# A nanobody against the helix and strand edge of a DUF5615 protein

The site on this bacterial DUF5615 domain-containing protein posed a mixed chemical problem. Hydrophobic side chains on a helix lay close to several arginines and an exposed strand edge, so a binder had to cover a greasy surface while accommodating positive charges and backbone hydrogen-bonding groups. All structures and binding effects described here were computed, not measured.

Target sequence: MKFKIDENLPIELVNILQKAGYDAVSVLEESLRGCSDDMIVSVCKDEDRVLITLDTDFADICNYPPQKLPGIMVLRLRRYDKNHILKVVQRLILLLSVRPLKSRLWIVEETRVRIRE

Starting nanobody, numbered sequentially along the chain: QVQLQESGGGLVQAGGSLRLSCAASGTSFKIDAEGWYRQAPGKEREFVAAIGPGGRKVYADSVKGRFTISRDNAKNTVYLQMNSLKPEDTAVYYCAVGVEDEDEDVVDLYWGQGTQVTVSS

In the starting model, the binder's framework residues Tyr37 and Phe47 lay against the target helix around Leu94. CDR3 paired with the target's strand, and acidic binder residues formed salt bridges with target Arg99 and Arg112. This was the first working design, the best so far, against which trials were compared.

## CDR3 and the arginines

Trial 1, V58D+E100D+V107S+D108Y, came out far behind in the prediction. Binder Asp58 and Ser107 added hydrogen bonds to target Ser97 and Arg99, and Asp100 kept the Arg99 salt bridge. Tyr108 replaced the salt bridge to target Arg112 with simple contact. A polar serine beside target Leu95 may have been costly, but no substitution was isolated.

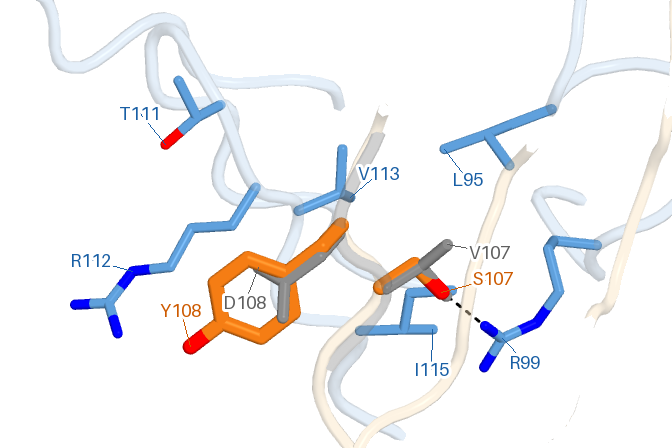
V107S+D108Y near target Leu95, Arg99 and Arg112, with old side chains gray, new ones orange and target residues blue. Throughout, dashed lines are the polar contacts of just the one model drawn; the text counts only contacts that most of the models share.

Trial 2, G52S+V106I, left the predicted interaction essentially unchanged. Binder Ser52 made fuller contact with target Val98, and Ile106 reached Arg114 as well as Arg112. The extra contact brought no evident benefit, and neither substitution was kept.

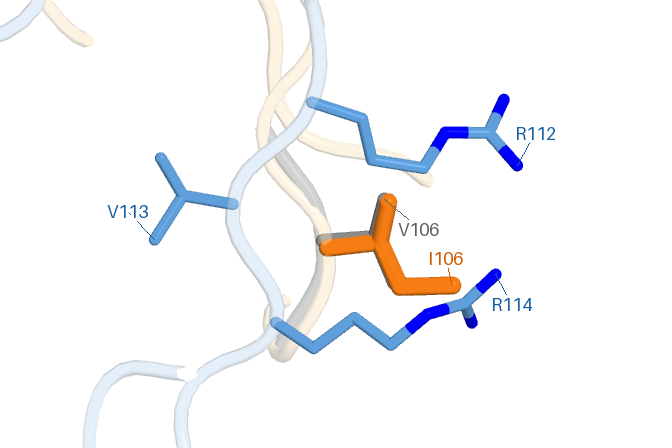
V106I beside target Arg112, Val113 and Arg114.

With G35D+E104Q+L109V, trial 3 was a far poorer predicted binder. It could not be placed reliably, so its contacts were unknown. Binder Gly35 had grazed target Leu94, and Leu109 had touched Arg91 and Leu95 while pairing with Thr111. A carboxylate beside the target's leucine was one plausible liability.

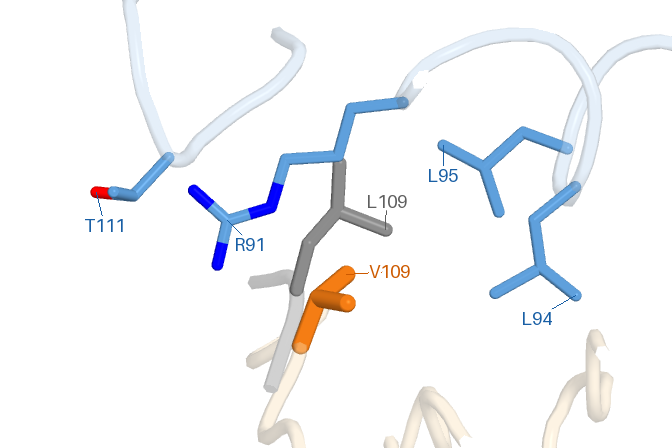
L109V laid onto the earlier pose, near target Arg91, Leu95 and Thr111.

Trial 4, D32I+D108L, came out about level in the prediction and was not adopted. Both new side chains still touched their target arginines, Arg99 and Arg112, but the two salt bridges disappeared, as did binder Glu104's backbone bond to Arg99. Contact with arginine's hydrocarbon stem apparently could substitute for charge pairing.

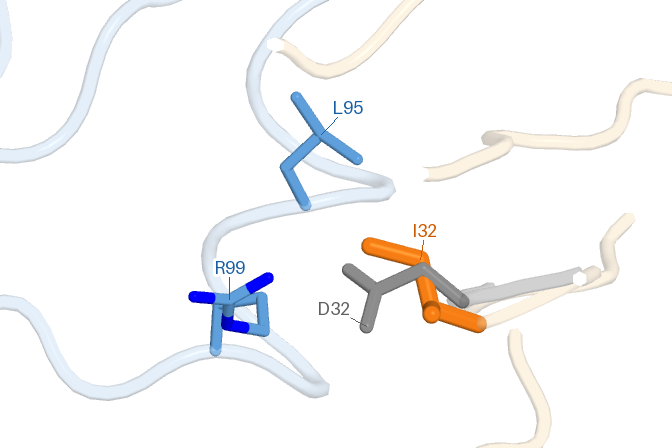
D32I beside target Leu95 and Arg99.

## CDR2 and the loop after the helix

The predicted effect of trial 5, I51V+G52A+V58L+Y59H, was neutral, so the working design stayed. Binder Ala52 met target Val98 more fully, Leu58 added Tyr22 to its Ser97 contact, and His59 lost a faint contact with Ala20. New bonds also formed from binder Phe47's backbone to target Gln90 and from Asp101 to Arg112, without a net gain.

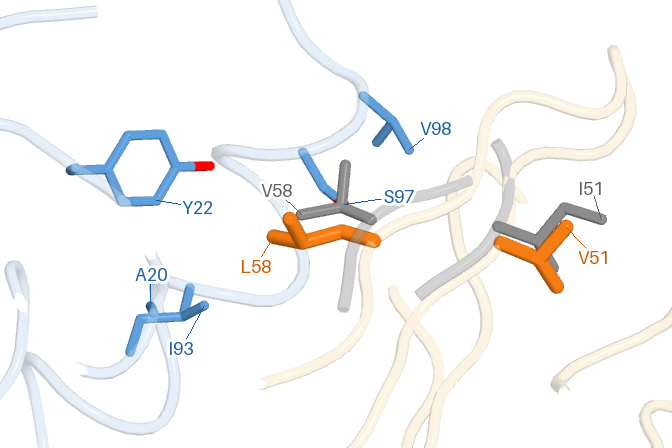
V58L+I51V near target Tyr22, Ser97 and Val98.

Trial 6, E34R+V58N+V106I+D108L, came out ahead in the prediction and became the working design. Binder Asn58 hydrogen-bonded to target Ser97, which valine's side chain could not do, while Arg34 only skimmed Leu94, as glutamate had. Ile106 and Leu108 lay along the target's strand arginines. Binder Phe47 gained the Gln90 bond, while Glu104 lost its Arg99 bond and Leu109 its side-chain contact with Arg91. V106I and D108L had appeared in neutral trials, which pointed tentatively to E34R, V58N or the combination.

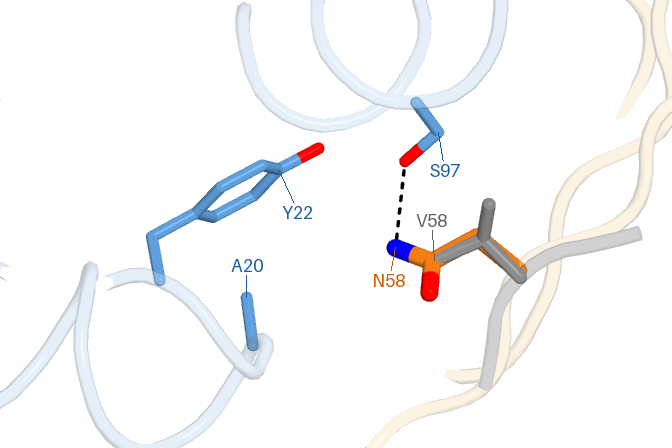
V58N beside target Ala20, Tyr22 and Ser97.

## The leucine patch and its borders

Trial 7, D32E+A33G+A96S, made no appreciable predicted difference and was set aside. Binder Glu32 touched target Arg99 without the salt bridge, Gly33 largely withdrew from Leu94 and Val98, and Ser96 remained marginal to Leu94. Once more, the salt bridge from binder position 32 looked dispensable.

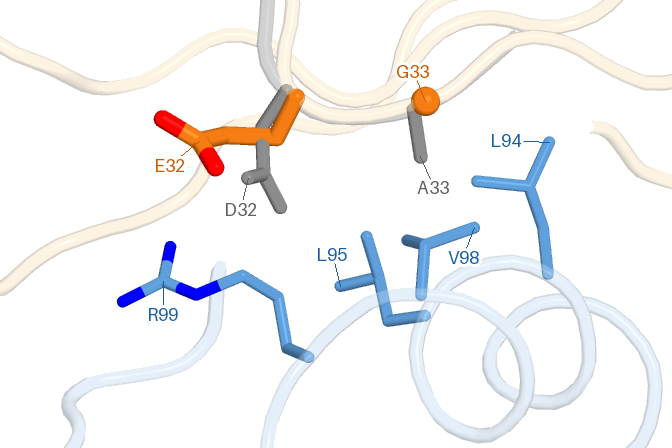
D32E+A33G near target Leu94, Val98 and Arg99.

In trial 8, A33I+G35V+G98W+I106W, the modelled interaction got much weaker. Binder Ile33 added target Leu95, Trp106 added Val113, and Trp98 reached from Arg91 to the strand, where glycine had only brushed the leucines. However, the pose shifted, and binder Asp32 lost target Arg99 while Tyr37 lost its Gln90 bond. The added bulk probably displaced the nanobody.

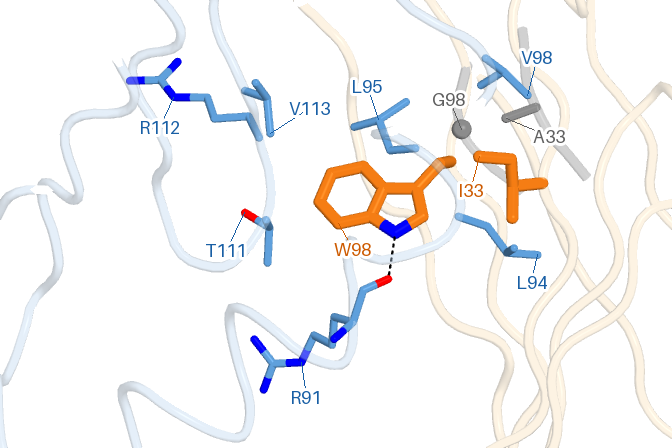
G98W+A33I among target Arg91, Leu94, Leu95 and Thr111.

Trial 9, A33L+I51F+A96Y+L109M, also fell far behind in the prediction, with no dependable pose. Binder Ala33 and Ala96 had both faced target Leu94, and Ile51 had lain near Val98. Enlarging all three may have caused crowding, though no new contacts could confirm it.

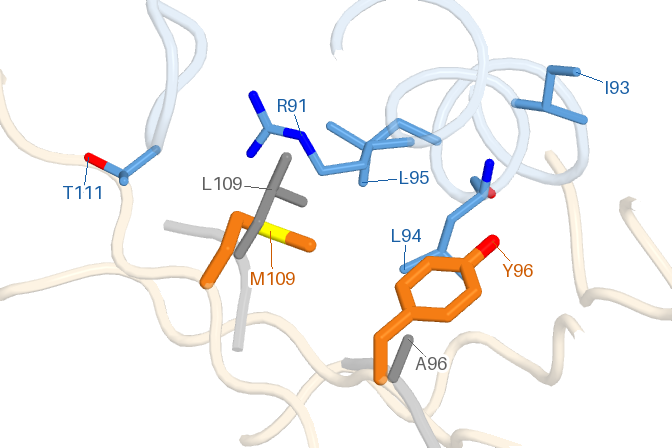
L109M+A96Y superimposed on the earlier pose, near target Arg91, Leu94 and Leu95.

For trial 10, D32W+I51M+D105M, the predicted effect was negative. Binder Trp32 touched target Arg99 without a salt bridge, and Met51 stayed peripheral. Met105 lost the backbone bond to target Ile115, and binder Val107 lost its own to Val113. This frayed strand pairing seemed to outweigh binder Leu109's added helix contacts.

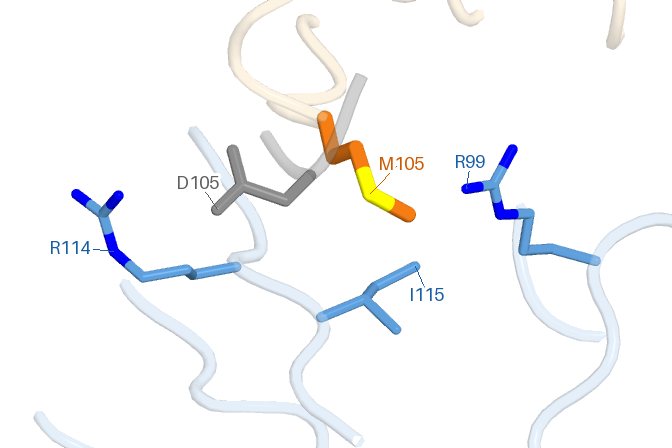
D105M near target Arg99, Arg114 and Ile115.

Trial 11, R56H+N58L+D105I, was a poorer predicted binder. Binder Ile105 kept the backbone bond to target Ile115 and added side-chain contact, while His56 remained as marginal as arginine. Leu58 traded the Ser97 hydrogen bond for contact with target Tyr22, and binder Phe47 lost its Gln90 bond. Those lost bonds, or the removal of an acid near the target's arginines, could have been responsible.

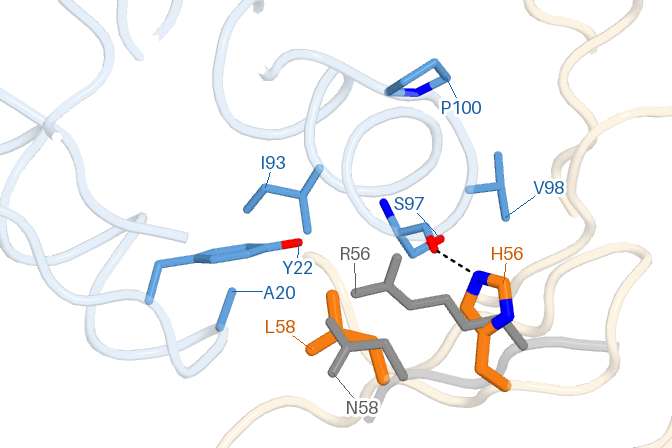
N58L+R56H near target Tyr22, Ser97 and Val98.

The modelled interaction weakened greatly in trial 12, G52H+D105G+L108F, and the pose was uncertain. Binder Gly52 had sat near target Val98, where histidine needed more room than the serine or alanine tolerated earlier. Glycine at binder position 105 may also have loosened the segment paired with target Ile115.

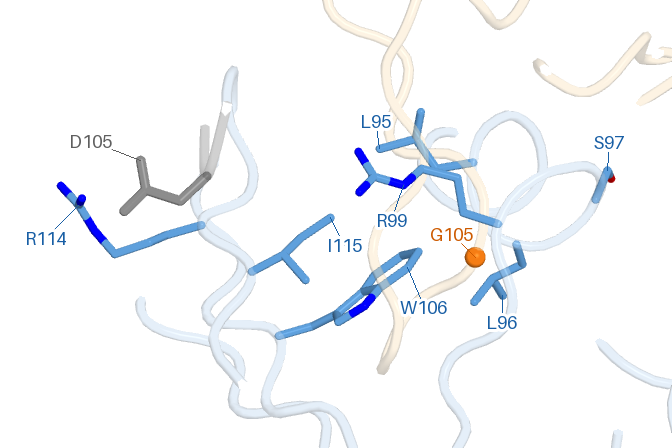
D105G placed on the earlier pose, near target Arg99, Arg114 and Ile115.

Trial 13, A33F+A50D+A96V+L108D, came out far behind in the prediction. Binder Asp108 restored the salt bridge to target Arg112, and Phe33 added Leu95. But Asp50 brought charge near target Leu94, binder Tyr37 lost its Gln90 bond and some helix contact, and binder Arg45 approached the like-charged Arg91. The framework appeared to have been pushed out of place.

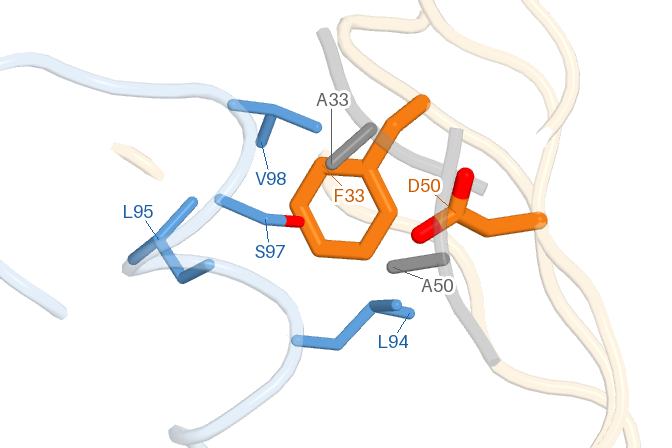
A33F+A50D around target Leu94, Leu95, Ser97 and Val98.

Trial 14, G98L+E100L, had a negative predicted effect. Binder Leu98 settled against target Leu94 and Leu95, but Leu109 exchanged Leu95 for Arg91, and Asn58 lost its Ser97 bond. Leu100 gave up the salt bridge to target Arg99 and scarcely reached that residue, so unlike the replacements at position 32, it offered little in return.

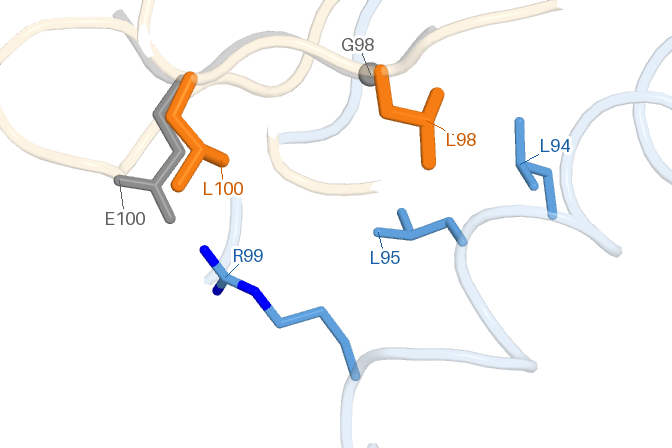
G98L+E100L near target Leu94, Leu95 and Arg99.

G35L+N58Y+L108F made trial 15 a much poorer predicted binder, without a trustworthy pose. It enlarged binder residues that had faced target Leu94, Ser97 and Arg112. Crowding was plausible, but its source could not be located.

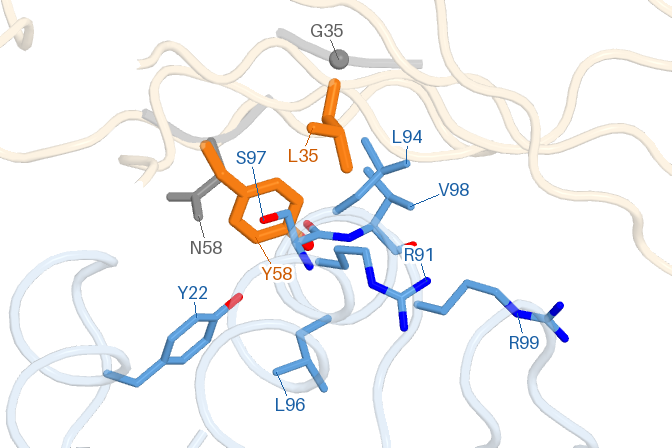
N58Y+G35L laid onto the earlier pose, near target Tyr22, Leu94 and Ser97.

## The loops around target Arg99 and the strand edge

In trial 16, D32G+A33T+V107H, the modelled interaction got stronger, and this became the working design. Binder Gly32 gave up the salt bridge to target Arg99, but Thr33 hydrogen-bonded to that arginine while touching Leu94 and Leu95. Threonine's methyl and hydroxyl plausibly suited this boundary between greasy and charged surface. His107 contacted target Arg112 in place of valine's Leu95 contact and Val113 bond. Binder Phe47 and Ala50 closed onto target Leu94 and Pro53 onto Arg99, although the Phe47 and Asn58 hydrogen bonds and Tyr37's side-chain contact with Arg91 were lost.

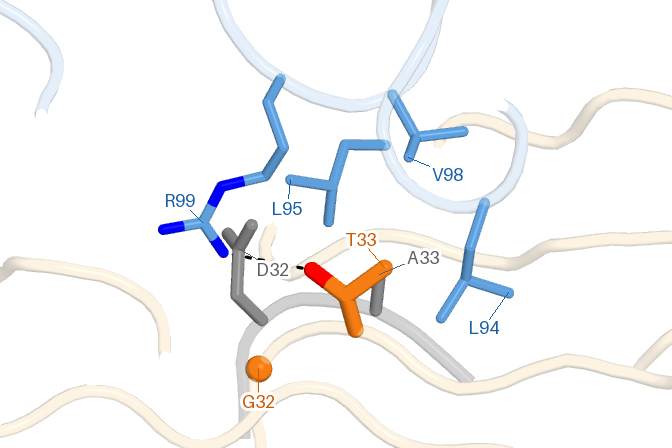
A33T+D32G near target Leu94, Leu95 and Arg99.

Trial 17, G32F+G35K+I51E, dropped far behind in the prediction and gave no reliable placement. Binder Gly32 and Gly35 had only brushed target Arg99 and Leu94, and Ile51 had no stable target contact. Lysine beside the leucine patch was a reasonable suspect, since every trial replacing Gly35 had fared badly, though always alongside other substitutions.

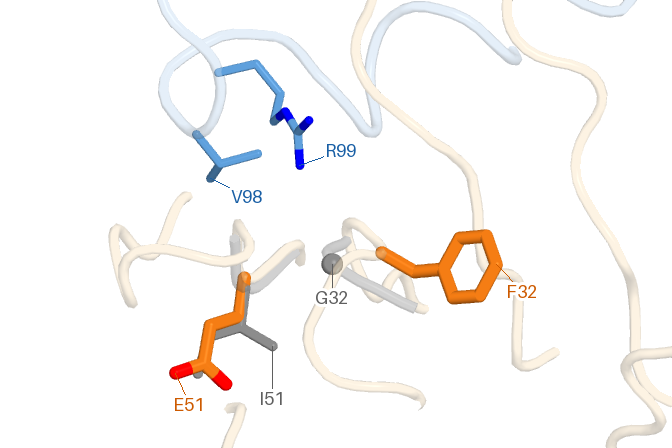
G32F+I51E superimposed on the earlier pose, near target Val98 and Arg99.

Trial 18, R56V+L109N, was a better predicted binder, and both substitutions were kept. Binder Val56 maintained contact with target Val98 while removing a positive charge near an arginine-rich surface. Asn109 touched target Thr111, whereas leucine had contacted Arg91 and Leu94. Binder Tyr37 regained its Arg91 contact, and the backbones of Phe47 and Asp61 bonded to target Gln90 and Lys19, suggesting a better-seated framework.

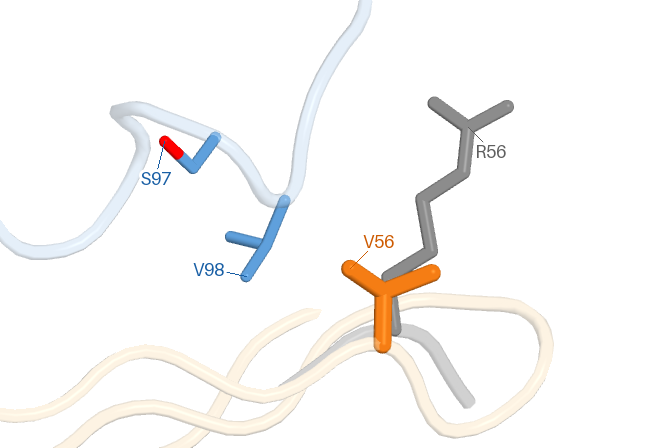
R56V beside target Ser97 and Val98.

## The whole interface

The design from trial 18 was the best overall, a far better predicted binder than the start, with a confidently modelled interface. It carried D32G+A33T+E34R+R56V+V58N+V106I+V107H+D108L+L109N.

Final sequence: QVQLQESGGGLVQAGGSLRLSCAASGTSFKIGTRGWYRQAPGKEREFVAAIGPGGVKNYADSVKGRFTISRDNAKNTVYLQMNSLKPEDTAVYYCAVGVEDEDEDIHLNYWGQGTQVTVSS

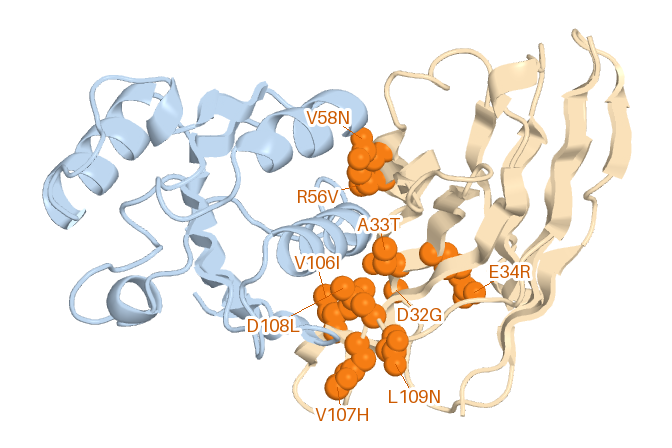
The final complex, with the target pale blue, the binder pale orange and side chains differing from the start as orange spheres.

CDR3 ended up shifted by one residue along the target's strand. Binder Ile106 and Leu108 now paired with target Val113 and Thr111 and covered Leu95, roles first held by Val107 and Leu109. Binder Asp105 formed a salt bridge with target Arg112, and Asn58 hydrogen-bonded to Tyr22.

Because substitutions always came in groups, the preferences at single positions remain inferences. The predictions favored aromatic binder residues Tyr37, Phe47 and Trp111 against the target helix, and a CDR3 paired with the strand through hydrophobic residues at 106 and 108. They favored a small hydroxyl-bearing residue at 33, a compact hydrophobe at 56, a neutral hydrogen-bonding residue at 58, and acids at 100 and 105, while the acids at 32 and 108 were dispensable. They disfavored combinations with large hydrophobes at 33, aromatics at 108, or replacements for Gly35 or Gly98. Above all, the predictions favored keeping bulk and charge away from target Leu94, leaving the framework room to lie against the helix.